# Binder design against an SsrA-binding protein

The site on this SsrA-binding protein, from Candidatus Kaiserbacteria, posed a mixed chemical problem. Hydrophobic side chains on its strands lay beside loops bearing both acidic and basic groups, so a partner had to cover nonpolar surface without stranding charges or backbone amides. Every structure and outcome here was predicted by a model, and none was tested experimentally.

Target sequence: MSPSATLVSHPRARYDFEILETLTAGVSLLGTEVASLKKNQGKLVGSYVKLIKGVPMLLGAHIPPFQVANAPKDYSPTRDRALLLNKKEIAKLERELHEKNLTLIPLRFFRGGPHIKLEIALAKGKKKFDKRETIKKRDISRDIARKI

Starting design, a 76-residue minibinder: DIDVKKMFEKMKEEGENPFQVEIDRYILVGYMDDEGDMRVYYIYKGKVLKVYEPESEEELVKVMEELVEEVRKLVQ

Predicted structure:
């Protein structure tokens, strides 16, 4: 078995959030979105997961259509997308999100089998002091990436 | 054309879970989780209009077939 291959990742996740737990979710994707993700096209920055009427939904993720002509005419790259988890996982998320100041954020689209999946994280927003320390580390890494 | 029974059997035999049908702006998703619980999602423009919880494989297929027919009438 080949190891899992990341297609699109969320670079800001560990900068903005303390990751408490991760889960793997299926995701309802259009064929044109699958093609784009396989070409590493897409952005998770600014996206998040909410439970809407008991359904975990990925909001704000950007996936361009692979070929515009093959996409629905009113396709929105930031359309909402249903996530697929088992009932125990959904119930757990409902409890965790209601009990504390926690949020669900996507970490990456990846391929560990025949389908593209989404790794999501139950996360806690970082305090102002913790964010300051993280900003210093991130600025150094960004400067290095730009020079290359 | 759309053959829900064949799609469901392919899902079971080949592990292609979920299976979905896309008609115009509608997406109909059939899903069986790792504990054997089944769900059907009726989605329009990214919004989940309804979730069904079939209690049998036959009911899952029937719900999906009925939704396909309903959506075809709506998009005429």
């Amino acid at each position: 078995m080949s190891p899992s291959a990341t297609l699109v990742s969320h670079p800001r996740a560990r900068y903005d959030f303390e990751i408490l737990e991760t889960l793997t979710a299926g995701v309802s994707l259009l064929g044109t979105e699958v093609a784009s993700l396989k070409k590493n096209q897409g952005k998770l920055v600014g996206s998040y997961v909410k439970l809407i009427k008991g359904v975990p939904m990925l909001l704000g993720a950007h996936i361009p259509p692979f070929q515009v002509a093959n996409a629905p005419k009113d396709y929105s790259p930031t359309r909402d997308r249903a996530l697929l988890l088992n009932k125990k996982e959904i119930a757990k998320l409902e409890r965790e999100l209601h009990e504390k100041n926690l949020t669900l954020i996507p970490l990456r689209f990846f391929r560990g089998g025949p389908h593209i999946k989404l790794e999501i994280a139950l996360a806690k927003g970082k305090k102002k002091f913790d964010k300051r320390e993280t900003i210093k580390k991130r600025d150094i890494s960004r400067d290095i990436a730009r020079k290359i | 054309d759309i053959d829900v029974k064949k799609m469901f059997e392919k899902m079971k035999e080949e592990g292609e879970n979920p299976f979905q049908v896309e008609i115009d702006r509608y997406i109909l998703v059939g899903y069986m989780d790792d504990e054997g619980d089944m769900r059907v999602y009726y989605i329009y423009k990214g919004k989940v209009l309804k979730v069904y919880e079939p209690e049998s494989e036959e009911e899952l297929v029937k719900v999906m077939e009925e939704l396909v027919e309903e959506v075809r009438k709506l998009v005429q």

Each candidate carried one substitution in the binder and was compared with the template, meaning the best design up to that point.

## Loops and polar edges

The first candidate, K45L, replaced a loop lysine that formed a salt bridge with the target's D74. It was predicted to weaken binding. The model could not place this binder with confidence, perhaps because leucine offered nothing to the target's carboxylate.

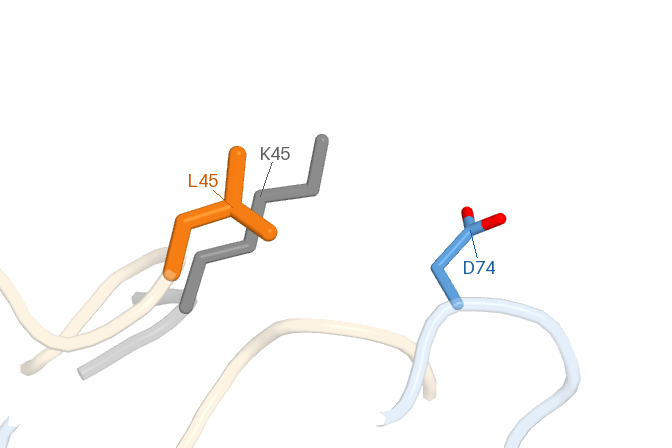
K45L beside target D74, with the old side chain in gray, the new one in orange and target residues in blue. The close-ups each come from a single predicted structure, whose polar contacts are dashed; the description keeps to bonds found in a majority of the models.

E16M changed a loop glutamate that only grazed the target's H115. The result was a large predicted loss. No reliable pose emerged, and so faint a contact did not explain the size of the effect.

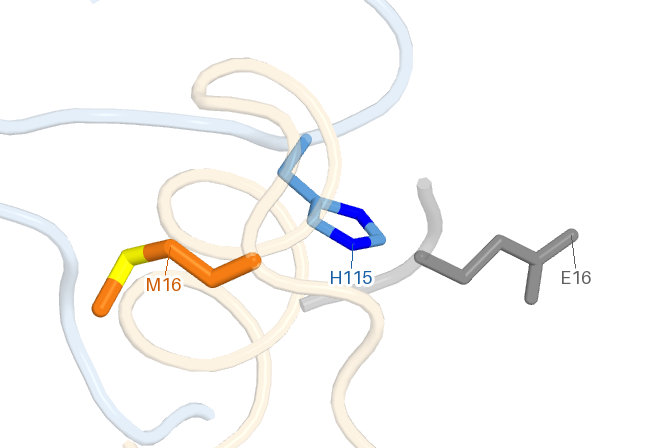
E16M laid onto the template's pose, with target H115.

In another loop, E35I removed a glutamate that lay against the target's K88 and formed a salt bridge with it. This candidate ranked worse. Its placement was uncertain; a branched hydrocarbon was probably a poor neighbor for the lysine's charge.

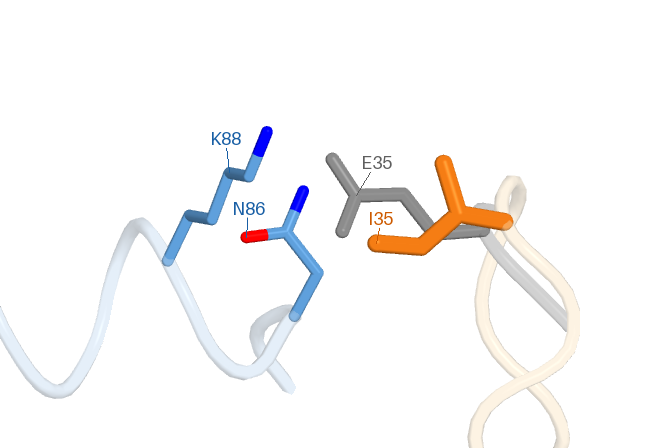
E35I with target N86 and K88.

D34K reversed the charge of a second-strand aspartate that hydrogen-bonded to the target's N86. Predicted binding was reduced. The model settled on no dependable pose. Lysine could not accept a hydrogen bond as aspartate had, and it may have been repelled by the target's nearby K87 and K88.

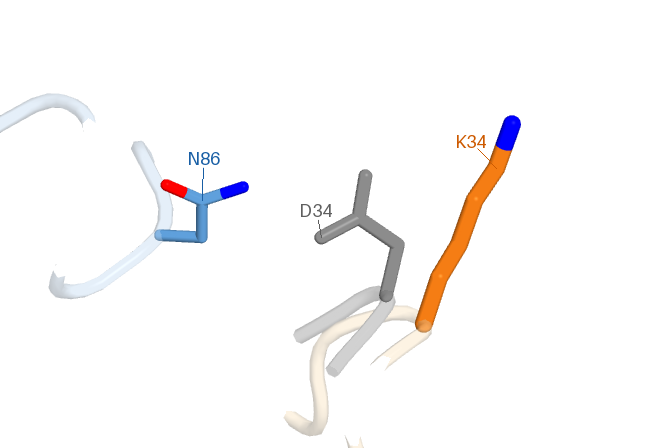
D34K with target N86.

G46D added a side chain to a loop glycine that had only brushed the target's M57, R79 and D80. It brought a large predicted gain and became the template. The new aspartate rested against the target's R79 and formed a salt bridge with it, the likely source of the improvement. Elsewhere, binder R25 gained contact with target P72 and binder R39 with target N86, while binder E35 stopped packing against target K88.

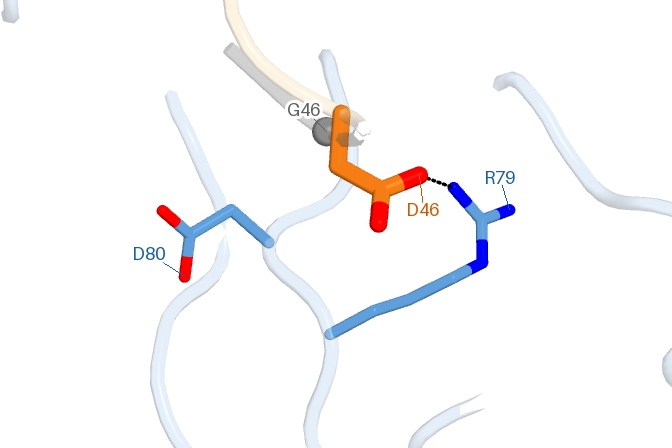
G46D with target R79 and D80.

E16R returned to the glutamate at the fringe of the target's H115. The candidate ranked far below the new template. As with methionine, no trustworthy pose was found. Both replacements removed a negative charge, which may have mattered near the target's K117, though the template's contacts did not establish this.

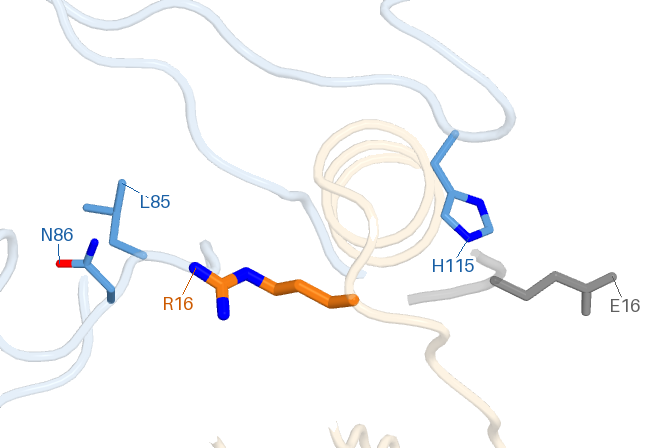
E16R laid onto the template's pose, with target L85, N86 and H115.

K47R altered a fourth-strand lysine that, in this template, made only marginal contact with the target's D80. Although the charge was conserved, it was predicted to weaken binding greatly. The arginine found no stable partner, binder D46 came against target D80, and the recently gained contacts of binder R25 and R39 disappeared. The bulkier group may have disturbed the neighboring loop and pushed like charges together.

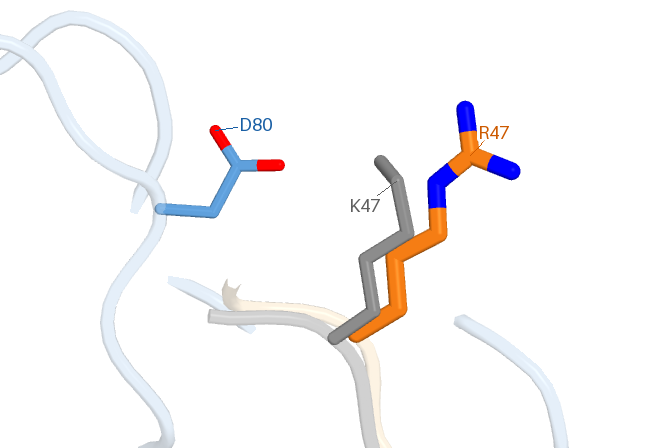
K47R with target D80.

## The target's L84 to K87 segment

D33Q lengthened and neutralized a second-strand aspartate that packed against the target's N86 and hydrogen-bonded to the backbone of K87. A large predicted loss followed. Glutamine kept the packing but not the hydrogen bond. Binder E53 gained contact with target K87, but binder R39 lost its hold on target L85 and N86, suggesting that the longer side chain crowded this region.

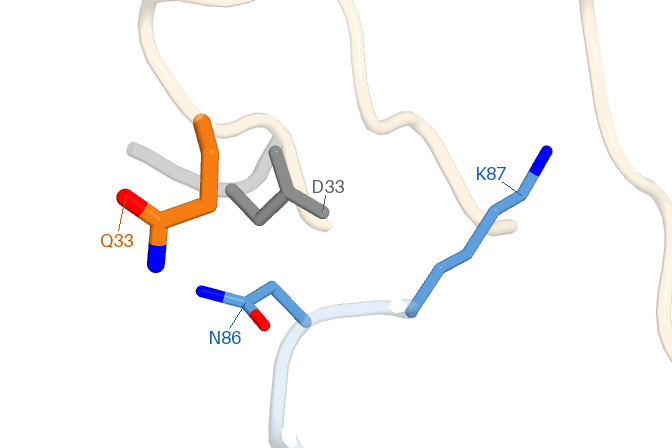
D33Q with target N86 and K87.

R39K replaced that third-strand arginine, which hydrogen-bonded to the backbone of the target's L85 and lay against N86. Predicted binding fell sharply. Lysine merely skimmed the target's I90, and a new contact between binder E16 and target H115 did not compensate. Positive charge alone seemed insufficient, probably because the backbone bond needed arginine's reach and flat guanidinium group.

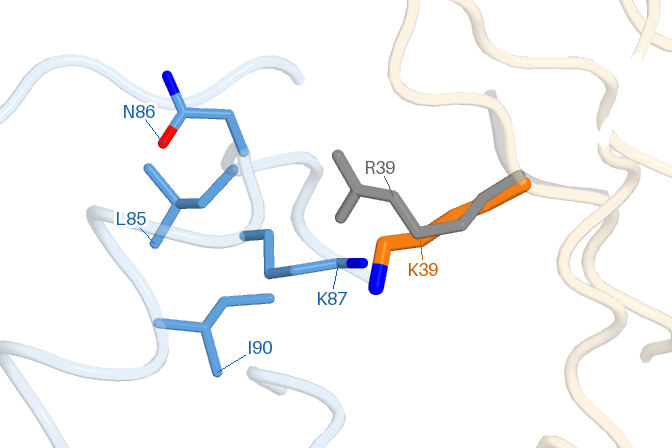
R39K with target L85, N86, K87 and I90.

D33A shortened the aspartate that met the target's N86 and the K87 backbone. Predicted binding improved, and this candidate became the template, now carrying G46D and D33A. Alanine hardly reached N86, so no new contact explained the gain. Since glutamine had also given up the hydrogen bond and the charge, small size was the likelier advantage, perhaps leaving room for neighboring side chains.

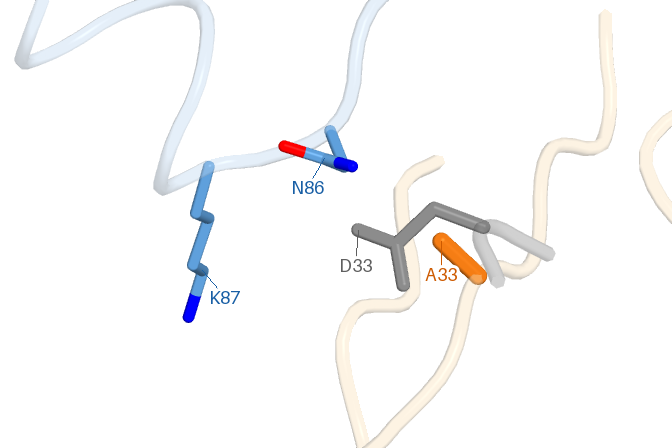
D33A with target N86 and K87.

Y31N removed a second-strand tyrosine that spanned the target's L84, L85 and N86 and hydrogen-bonded to the N86 backbone. It ranked far worse. The model lost confidence in the pose. Asparagine was presumably too short and polar to cover the leucine surface and reach the backbone.

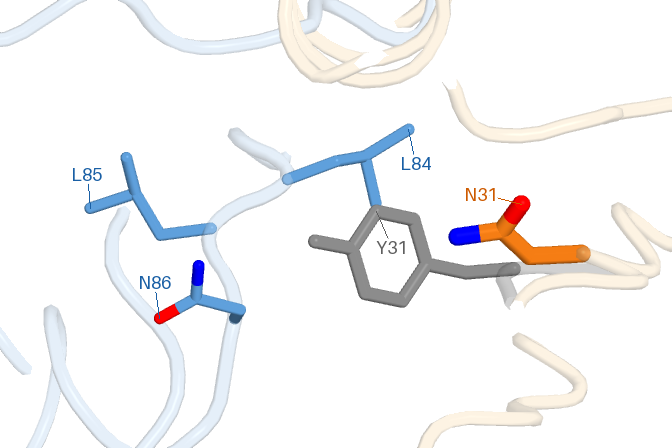
Y31N laid onto the template's pose, with target L84, L85 and N86.

D37G deleted the side chain of a third-strand aspartate that sat against the target's N86 and K87 and hydrogen-bonded to the K87 backbone. This was predicted to weaken binding severely. No convincing pose remained. Glycine lacked the carboxylate, and its flexibility may also have loosened the strand.

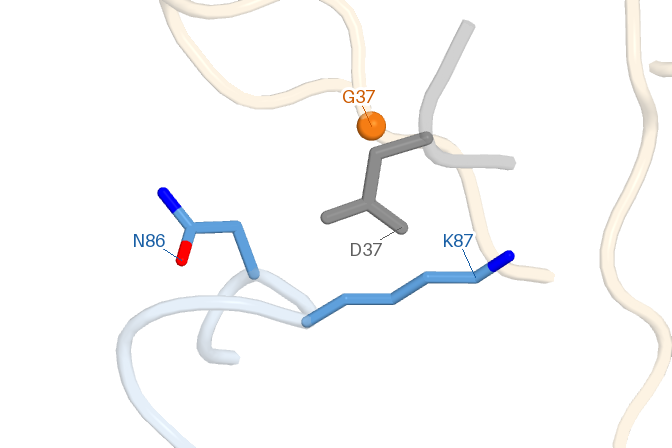
D37G with target N86 and K87.

R39E reversed the charge of the arginine bonded to the target's L85 backbone. The predicted loss was large. Glutamate made only glancing contact with the target's L85, N86, K87 and I90. Binder E53 came against target K87, but binder Y31 and D37 lost their hydrogen bonds to the target backbone, and D37 left target N86. Like lysine, glutamate apparently could not reproduce arginine's bond, and here the disruption spread.

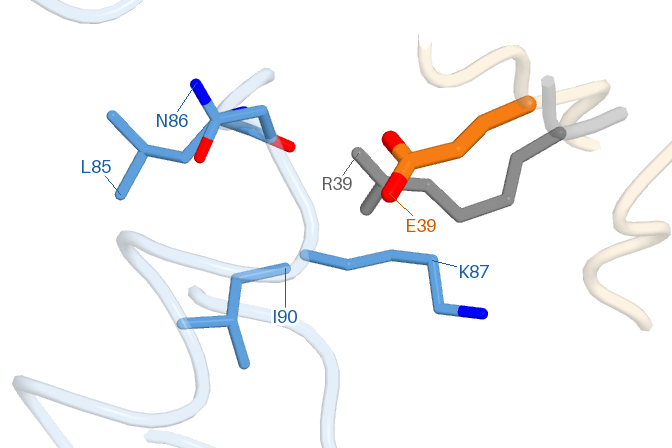
R39E with target L85, N86, K87 and I90.

D37Q put a longer, neutral side chain in place of the aspartate on the target's N86 and K87. Predicted binding was much reduced. The hydrogen bond to the K87 backbone survived, but the binder shifted: its E22 and I27 left target L30, and its R25 left target P72. Together with the glycine result, this suggested that a short carboxylate held the binder in register.

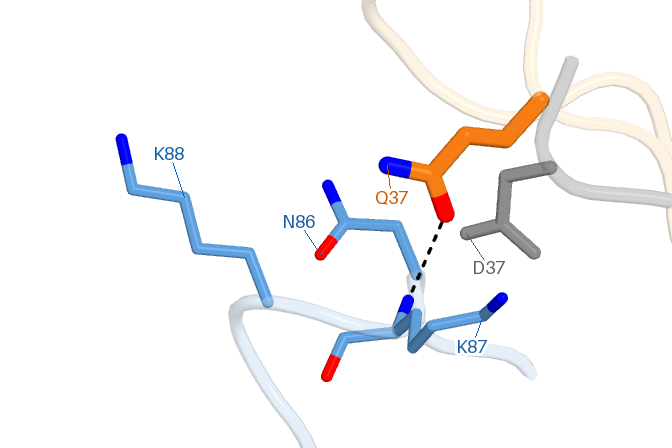
D37Q with target N86, K87 and K88.

## The nonpolar surface around the target's L84

Y41F removed the hydroxyl from a third-strand tyrosine that packed against the target's V55 and L84. The candidate ranked much worse. Phenylalanine kept that packing, while binder E35 lost its salt bridge to target K88 and binder D37 its contact with target N86. The hydroxyl may have organized nearby polar groups, but the contacts did not show how.

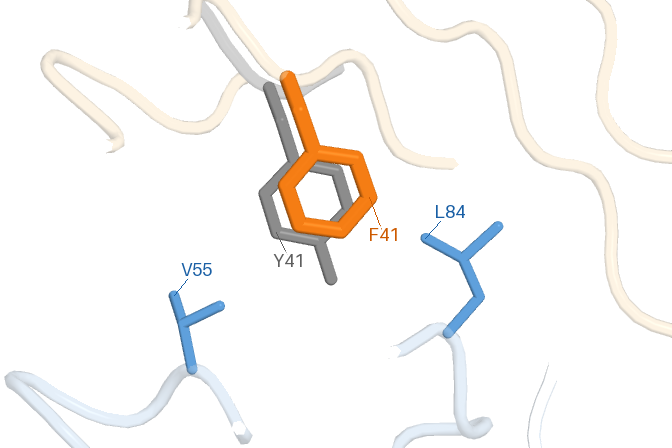
Y41F with target V55 and L84.

P18W enlarged a first-strand proline that rested on the target's L84. It was predicted to strengthen binding and was carried forward. Tryptophan spread across the target's V27, S28, L84 and H115, and its backbone hydrogen-bonded to H115. The gain probably came from the broad ring and perhaps from the backbone NH that proline lacked. Binder G36 also gained a backbone hydrogen bond to target K87, although the salt bridges from binder E35 to target K88 and binder E53 to target K87 were lost.

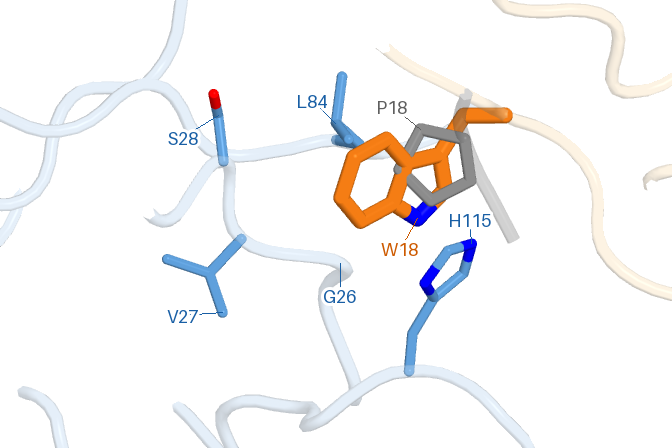
P18W with target G26, V27, S28, L84 and H115.

## The whole interface

The best design combined G46D, D33A and P18W. It ranked far better than the starting design, and its interface was predicted with confidence.

Final sequence: DIDVKKMFEKMKEEGENWFQVEIDRYILVGYMADEGDMRVYYIYKDKVLKVYEPESEEELVKVMEELVEEVRKLVQ

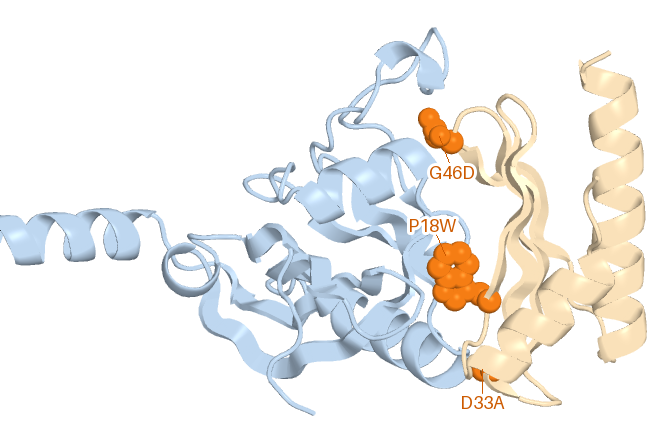
The final complex, with the target in pale blue, the binder in pale orange and the side chains that differ from the start as orange spheres.

The predictions favored aromatic cover around the target's L84, supplied by binder W18, Y31 and Y41, with tyrosine preferred over phenylalanine at 41. Binder I27 on target L30 and binder V48 on target V55 and M57 extended the nonpolar contact, although neither was varied.

Along the target's L85 to K87 backbone, they favored closely fitted hydrogen bonds from binder Y31, D37 and R39, with a small residue at binder position 33. At the edges they favored complementary charges: binder D46 against target R79, and binder K47 against target D80. Binder E16, which reached target K117 in the final model, was best kept acidic, and binder D34, E35 and K45 outranked their replacements.

The changes to avoid, by these predictions, were hydrophobic replacements for charged loop residues, charge reversals, and seemingly conservative swaps that altered the length or shape of a polar side chain at binder positions 37, 39 and 47.